# Designing a minibinder against a bacterial endonuclease

The surface this binder covers is a stretch of beta strands and the helices beside them, on an endonuclease from the Terrabacteria group, possibly one domain of a larger protein. The binder is a helical, 65-residue miniprotein.

Target sequence: MSFVYLLHFDQPIAPGKHTTQHYIGYANDLAARLQEHECGRGARLTQVARARGIGWVVARLWHGDRGLERRLKNRKEAPDLCPICGRALLVRYADEIPAVDIERHVMPF

Starting binder: QTLEENYNRILLRIRRGFTPKQREKEVEEFKKLPKEEAQEYLKIFIVAAKTPEDKEFLREALEAV

Structure prediction before any mutation:
Amino acid sequence: MSFVYLLHFDQPIAPGKHTTQHYIGYANDLAARLQEHECGRGARLTQVARARGIGWVVARLWHGDRGLERRLKNRKEAPDLCPICGRALLVRYADEIPAVDIERHVMPF
Amino acid sequence: QTLEENYNRILLRIRRGFTPKQREKEVEEFKKLPKEEAQEYLKIFIVAAKTPEDKEFLREALEAV
Repeated sequence: MSFVYLLHFDQPIAPGKHTTQHYIGYANDLAARLQEHECGRGARLTQVARARGIGWVVARLWHGDRGLERRLKNRKEAPDLCPICGRALLVRYADEIPAVDIERHVMPF
Repeated sequence: QTLEENYNRILLRIRRGFTPKQREKEVEEFKKLPKEEAQEYLKIFIVAAKTPEDKEFLREALEAV
């Protein structure tokens, strides 16, 4: 089964004027791909994070293909997709709060 | 709730850790899924979990579904 996924880094990766804190990826074996990231054989951004002692969490999944990955990357608004940072928080933290019109937020792009 | 919302709820729990009550609830939810689907998600969540205790719980859940 194929997934698009969002990593949220515990702090910004690229200090200076840019505050990159997310990575969007694709995998047809997500468990194996996540292990590659943890072992230092993953993406360049996760290798940089490891070198700087920056951890991450898996913040979000989608069922999707490379087309979805490309569309999400092209938005260039990764914090808005992240339930930790962005407006998607209501969807994932609704255990104690009534669901807000989730259908209007599922396809913001 | 959509399928995506269910996965992302579990990712939230993994980030925070599971209480014993939440562990019981989540096993019941995993058993409602088709077996192959539940197993694929549990393998992902085992890698994503932050503590040995949660990893052990998720491995036990994987065997139970």

All structures and binding effects here come from computation, not experiment. Each round makes one change to the baseline, the best design so far.

## Round 1: Ile44 to Phe

Binder Ile44, in helix 3, rests against target Phe3, Leu30 and Ala31. What does an aromatic ring do here?

Prediction: The calculation strongly disfavors it. No reliable binding pose emerges, suggesting that the ring fits this hydrophobic patch poorly.

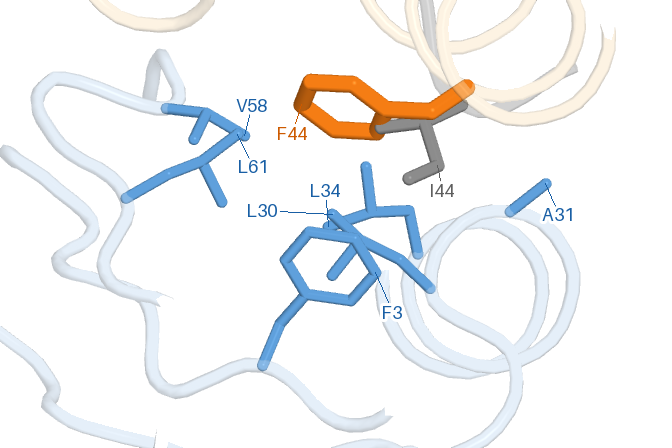
Ile44 to Phe near target Phe3, Leu30 and Ala31, with the old side chain gray, the new orange and target residues blue. Throughout, dashed lines are the polar contacts of just the one model drawn; the description keeps to bonds found in a majority of the models.

## Round 2: Arg9 to Thr

In helix 1, binder Arg9 grazes target Arg92. How does a short, neutral threonine compare?

Prediction: The two are about level. Thr9 makes no lasting contact, the pose shifts, and binder Val47 leaves target Ala31. Arg9 probably contributes little.

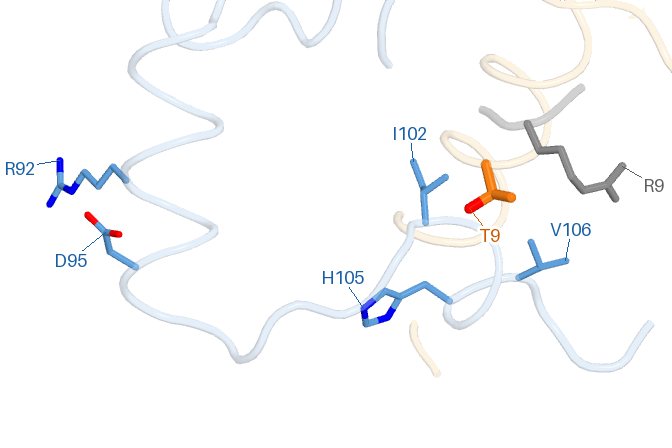
Arg9 to Thr, with target Arg92 and Asp95.

## Round 3: Val47 to Trp

Binder Val47 lies in helix 3 against target Ala31 and Leu34. What happens with the much larger tryptophan?

Prediction: This change is heavily disfavored, and the binder cannot be placed with confidence. The indole likely needs more room than the target helix leaves.

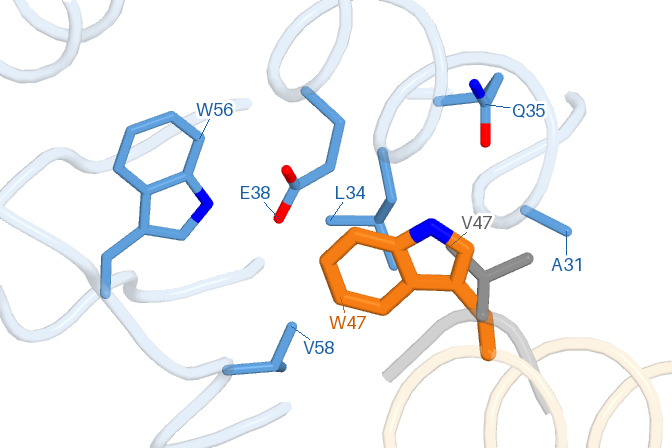
Val47 to Trp, with target Ala31, Leu34 and Gln35.

## Round 4: Glu63 to Ala

Binder Glu63, in helix 4, has no regular partner on the target. Does removing its charge matter?

Prediction: The calculation is indifferent. Alanine also stays clear of the interface, which probably explains the tolerance.

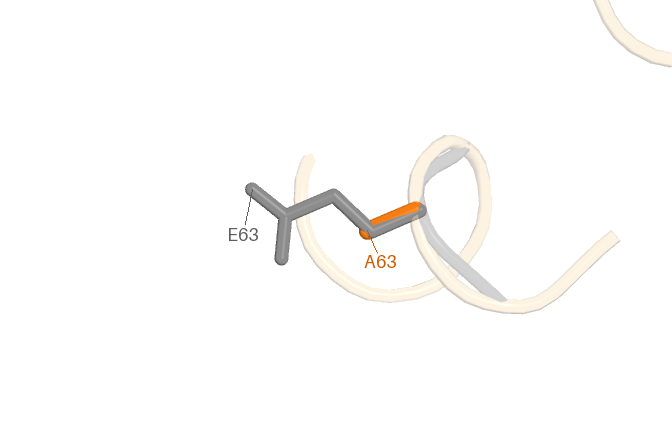
Glu63 to Ala, with the old binder laid onto the new pose and no target residue near enough to draw.

## Round 5: Glu40 to Asn

From helix 3, binder Glu40 leans on target Met1 and hydrogen-bonds to its backbone. How does a shorter amide fare?

Prediction: It is neither favored nor disfavored. Asn40 only brushes target Met1 and Phe3, the pose moves, and binder Val47 loses target Ala31. The hydrogen bond appears dispensable.

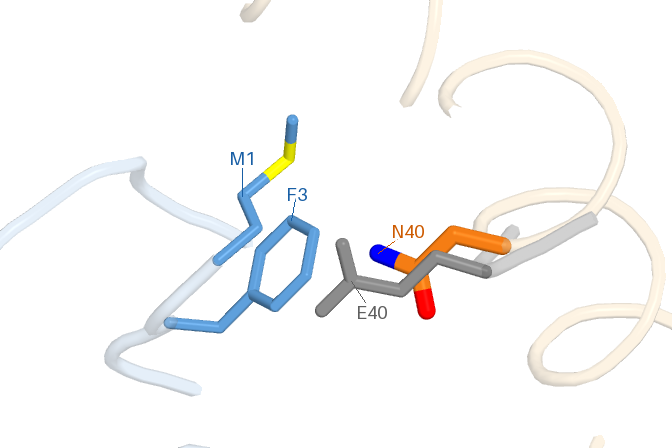
Glu40 to Asn, with target Met1 and Phe3.

## Round 6: Phe45 to Ser

Binder Phe45 sits in helix 3 without consistently touching the target. What follows from a small, polar replacement?

Prediction: Little changes. Ser45 likewise finds no partner, though binder Tyr7 now meets target Leu61. The ring does not seem essential.

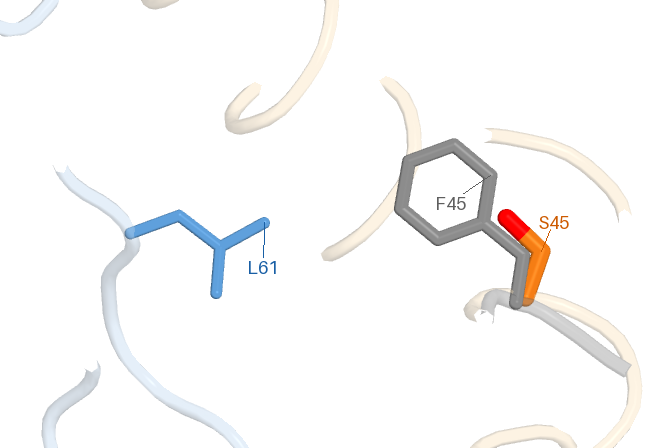
Phe45 to Ser, with target Leu61.

## Round 7: Glu4 to Ile

Binder Glu4, in helix 1, forms a salt bridge with target Arg60 and both packs against and hydrogen-bonds to Trp62. What if it becomes nonpolar?

Prediction: The result is roughly a tie. Ile4 lies against target Leu61, Trp62 and His63 in a shifted pose, while binder Val47 loses target Ala31. New packing may offset the lost polar bonds.

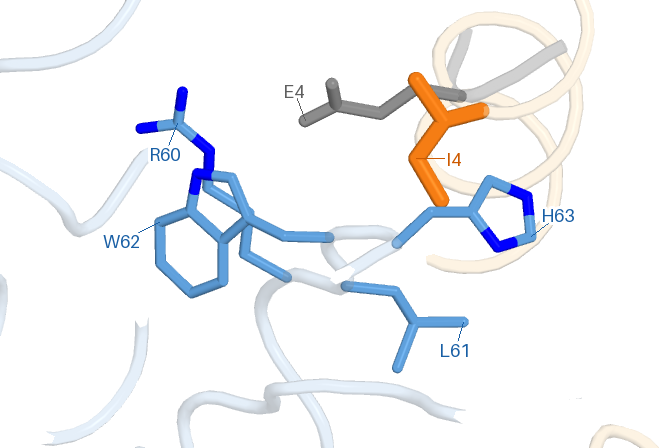
Glu4 to Ile, with target Arg60, Leu61, Trp62 and His63.

## Round 8: Ile44 to Arg

How does a long, charged side chain compare with binder Ile44 against target Phe3, Leu30 and Ala31?

Prediction: Arginine is strongly disfavored by the calculation, leaving no trustworthy pose. Burying charge here is probably costly. Together with the phenylalanine result, this suggests a site selective for both shape and hydrophobicity.

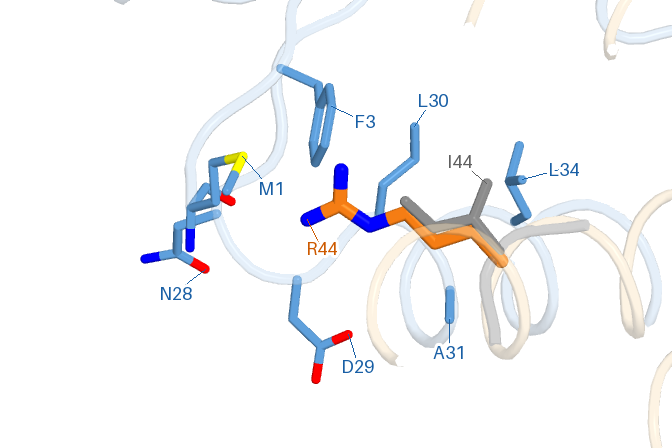
Ile44 to Arg, laid onto the earlier pose, with target Phe3, Leu30 and Ala31.

## Round 9: Glu5 to Asp

Binder Glu5, in helix 1, just reaches target Arg92. What does shortening the acid do?

Prediction: The calculation shows no real preference. Asp5 forms a salt bridge with target Arg92, packs against Tyr93 and hydrogen-bonds to it through its own backbone. These contacts leave the lack of gain unexplained.

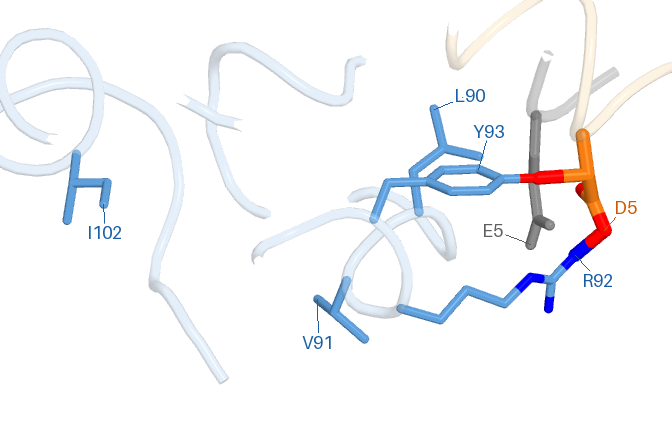
Glu5 to Asp, with target Arg92 and Tyr93.

## Round 10: Phe45 to Asn

Binder Phe45 makes no sustained target contact. How does asparagine do in its place?

Prediction: It is disfavored. Asn45 also stays off the target, but the pose shifts: binder Tyr7 gains target Leu61, and binder Tyr41 loses its hydrogen bond to target His63. Since serine is tolerated, polarity alone is an unlikely cause.

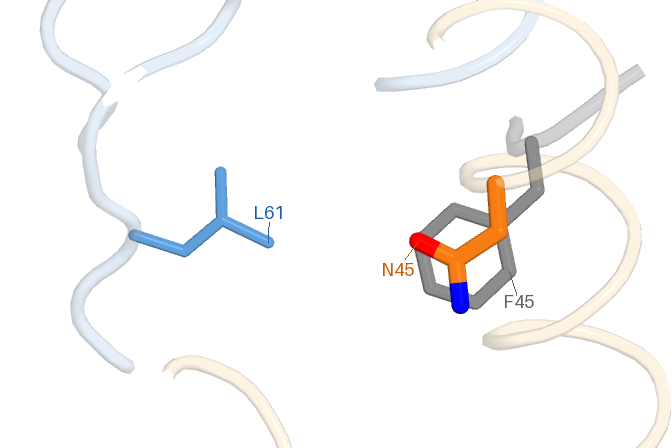
Phe45 to Asn, with target Leu61.

## Round 11: Arg16 to Trp

Binder Arg16, in helix 1, has no stable contact with the target. What does tryptophan do there?

Prediction: It comes out about even. Trp16 settles against target Ile97, Pro98 and Asp101, hydrogen-bonding to Asp101, while binder Arg15 loses target Val57. Gain and loss may cancel.

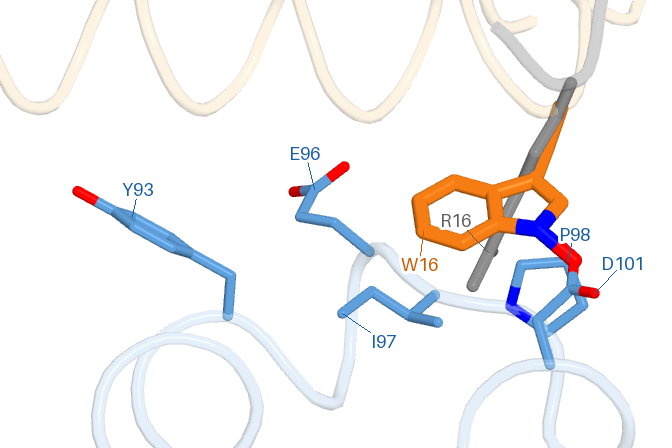
Arg16 to Trp, with target Ile97, Pro98 and Asp101.

## Round 12: Arg13 to Tyr

In helix 1, binder Arg13 forms a salt bridge with target Asp95. How does an uncharged tyrosine compare?

Prediction: The calculation strongly favors it, and it becomes the baseline. Tyr13 packs against and hydrogen-bonds to target Glu96. Binder Tyr7 gains target Phe3, Leu61 and a hydrogen bond to the His63 backbone, while binder Val47 loses target Ala31. Helix 1 may be seated better overall.

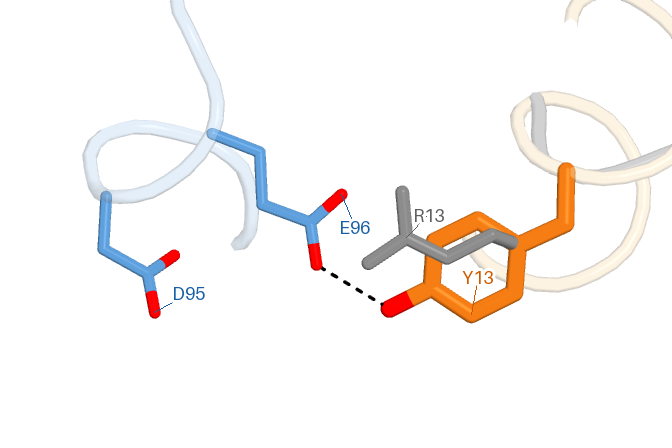
Arg13 to Tyr, with target Asp95 and Glu96.

## Round 13: Tyr41 to Phe

Binder Tyr41, in helix 3, contacts target Met1 and Phe3 and hydrogen-bonds to His63. Does its hydroxyl matter?

Prediction: Removing it makes little difference. Phe41 keeps the packing, although both this position and binder Tyr7 lose their hydrogen bonds to target His63. The ring probably does the useful work.

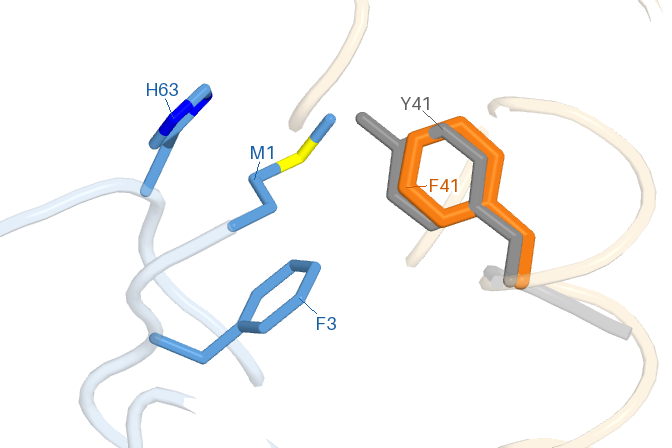
Tyr41 to Phe, with target Met1, Phe3 and His63.

## Round 14: Tyr13 to Phe

Binder Tyr13 rests on target Glu96 and shares a hydrogen bond with it. Does this hydroxyl matter?

Prediction: Its removal is disfavored, so tyrosine stays. Phe13 only skims target Glu96, suggesting that the hydroxyl holds the ring beside the acid.

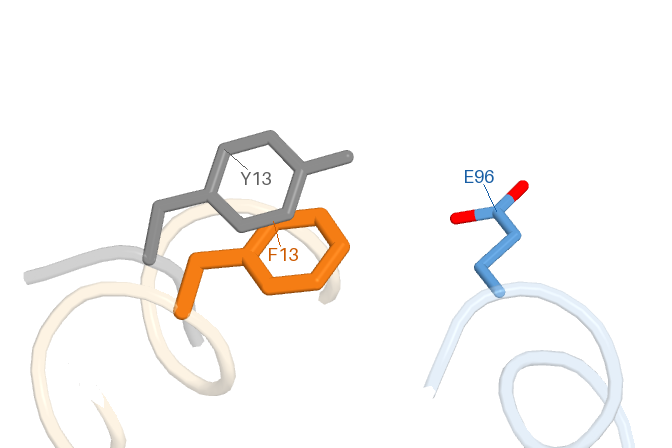
Tyr13 to Phe, with target Glu96.

## Round 15: Tyr7 to Arg

Binder Tyr7, in helix 1, touches target Phe3, Leu61, Trp62 and His63 and hydrogen-bonds to the His63 backbone. What does arginine do here?

Prediction: The calculation disfavors it. Arg7 keeps only target Leu61, though binder Val47 regains target Ala31. A charge probably suits these largely nonpolar surroundings poorly.

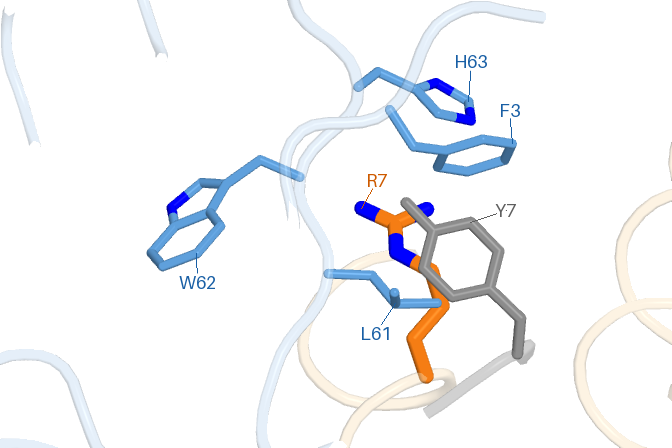
Tyr7 to Arg, with target Phe3, Leu61, Trp62 and His63.

## Round 16: Phe45 to Trp

In the current baseline, binder Phe45 lightly touches target Leu61. What happens with a larger ring?

Prediction: Tryptophan is sharply disfavored. Trp45 holds no lasting target contact, so the interface offers little explanation. It may disturb the binder's own packing.

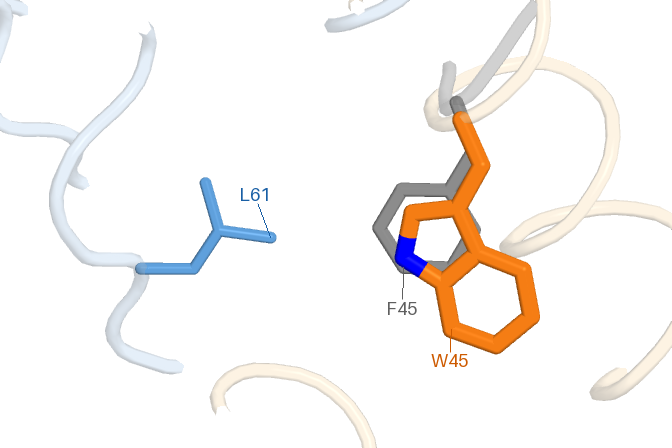
Phe45 to Trp, with target Leu61.

## Round 17: Arg15 to Phe

Binder Arg15, in helix 1, lies against target Val57 and Ile84. How does phenylalanine fare beside these hydrophobic residues?

Prediction: It is disfavored by the calculation. Phe15 touches the same residues, so the contacts do not reveal why. Arginine's flexibility or charge may help.

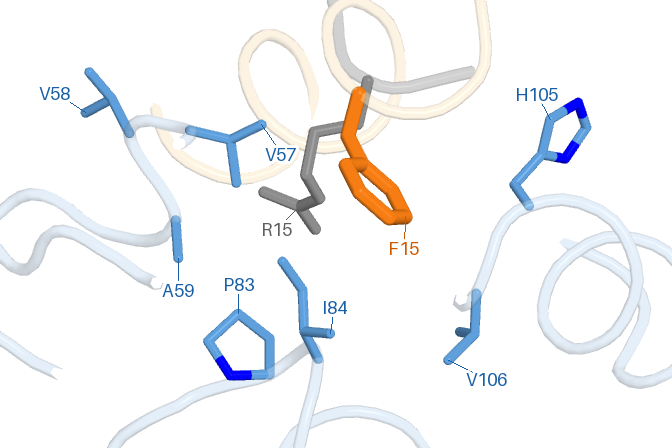
Arg15 to Phe, with target Val57 and Ile84.

## Round 18: Tyr7 to Leu

Binder Tyr7 meets target Phe3, Leu61, Trp62 and His63, with a hydrogen bond to the His63 backbone. How does a smaller, aliphatic leucine compare?

Prediction: Leucine is favored and becomes the baseline. It only brushes target Phe3, Leu61 and His63, while binder Tyr41 gains packing against target His63. A compact, nonpolar residue may let its neighbors settle better.

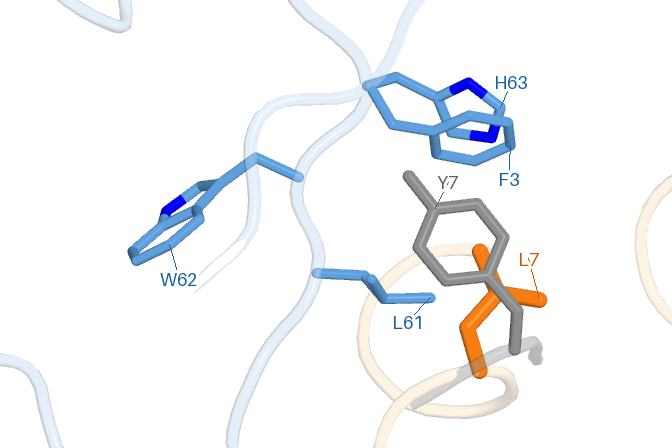
Tyr7 to Leu, with target Phe3, Leu61, Trp62 and His63.

## What does this target want from a binder?

The best design carries Arg13 to Tyr and Tyr7 to Leu. The calculation strongly favors it over the start and models its interface confidently.

Final binder: QTLEENLNRILLYIRRGFTPKQREKEVEEFKKLPKEEAQEYLKIFIVAAKTPEDKEFLREALEAV

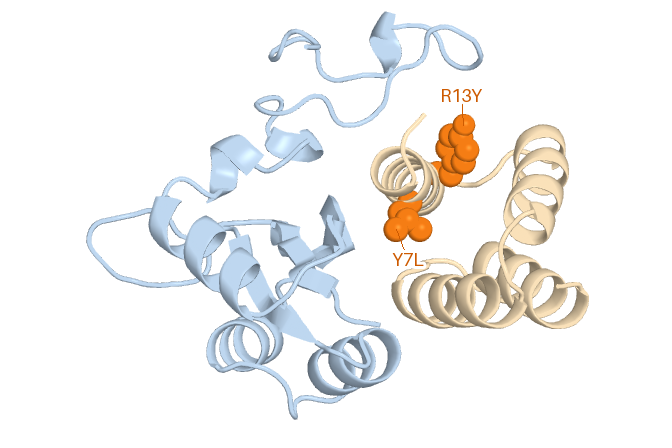
The final complex, with the target pale blue, the binder pale orange and the changed side chains as orange spheres.

The predictions favor compact hydrophobic residues on helix 3: Ile44 against target Phe3, Leu30 and Ala31, and Val47 against target Leu34. Either tyrosine or phenylalanine serves at binder position 41. Binder Asn8, Leu11, Ala48 and Lys50 cover the target strand from Trp56 to Leu61, though their requirements are untested.

On helix 1, the predictions favor leucine at 7, arginine over phenylalanine at 15, and tyrosine at 13, although its contact with target Glu96 is not a steady feature of the final model.

They argue against large rings at binder positions 44 and 47, arginine at 7 or 44, and tryptophan or asparagine at 45. Added contacts alone, as at positions 5 and 16, do not ensure stronger predicted binding.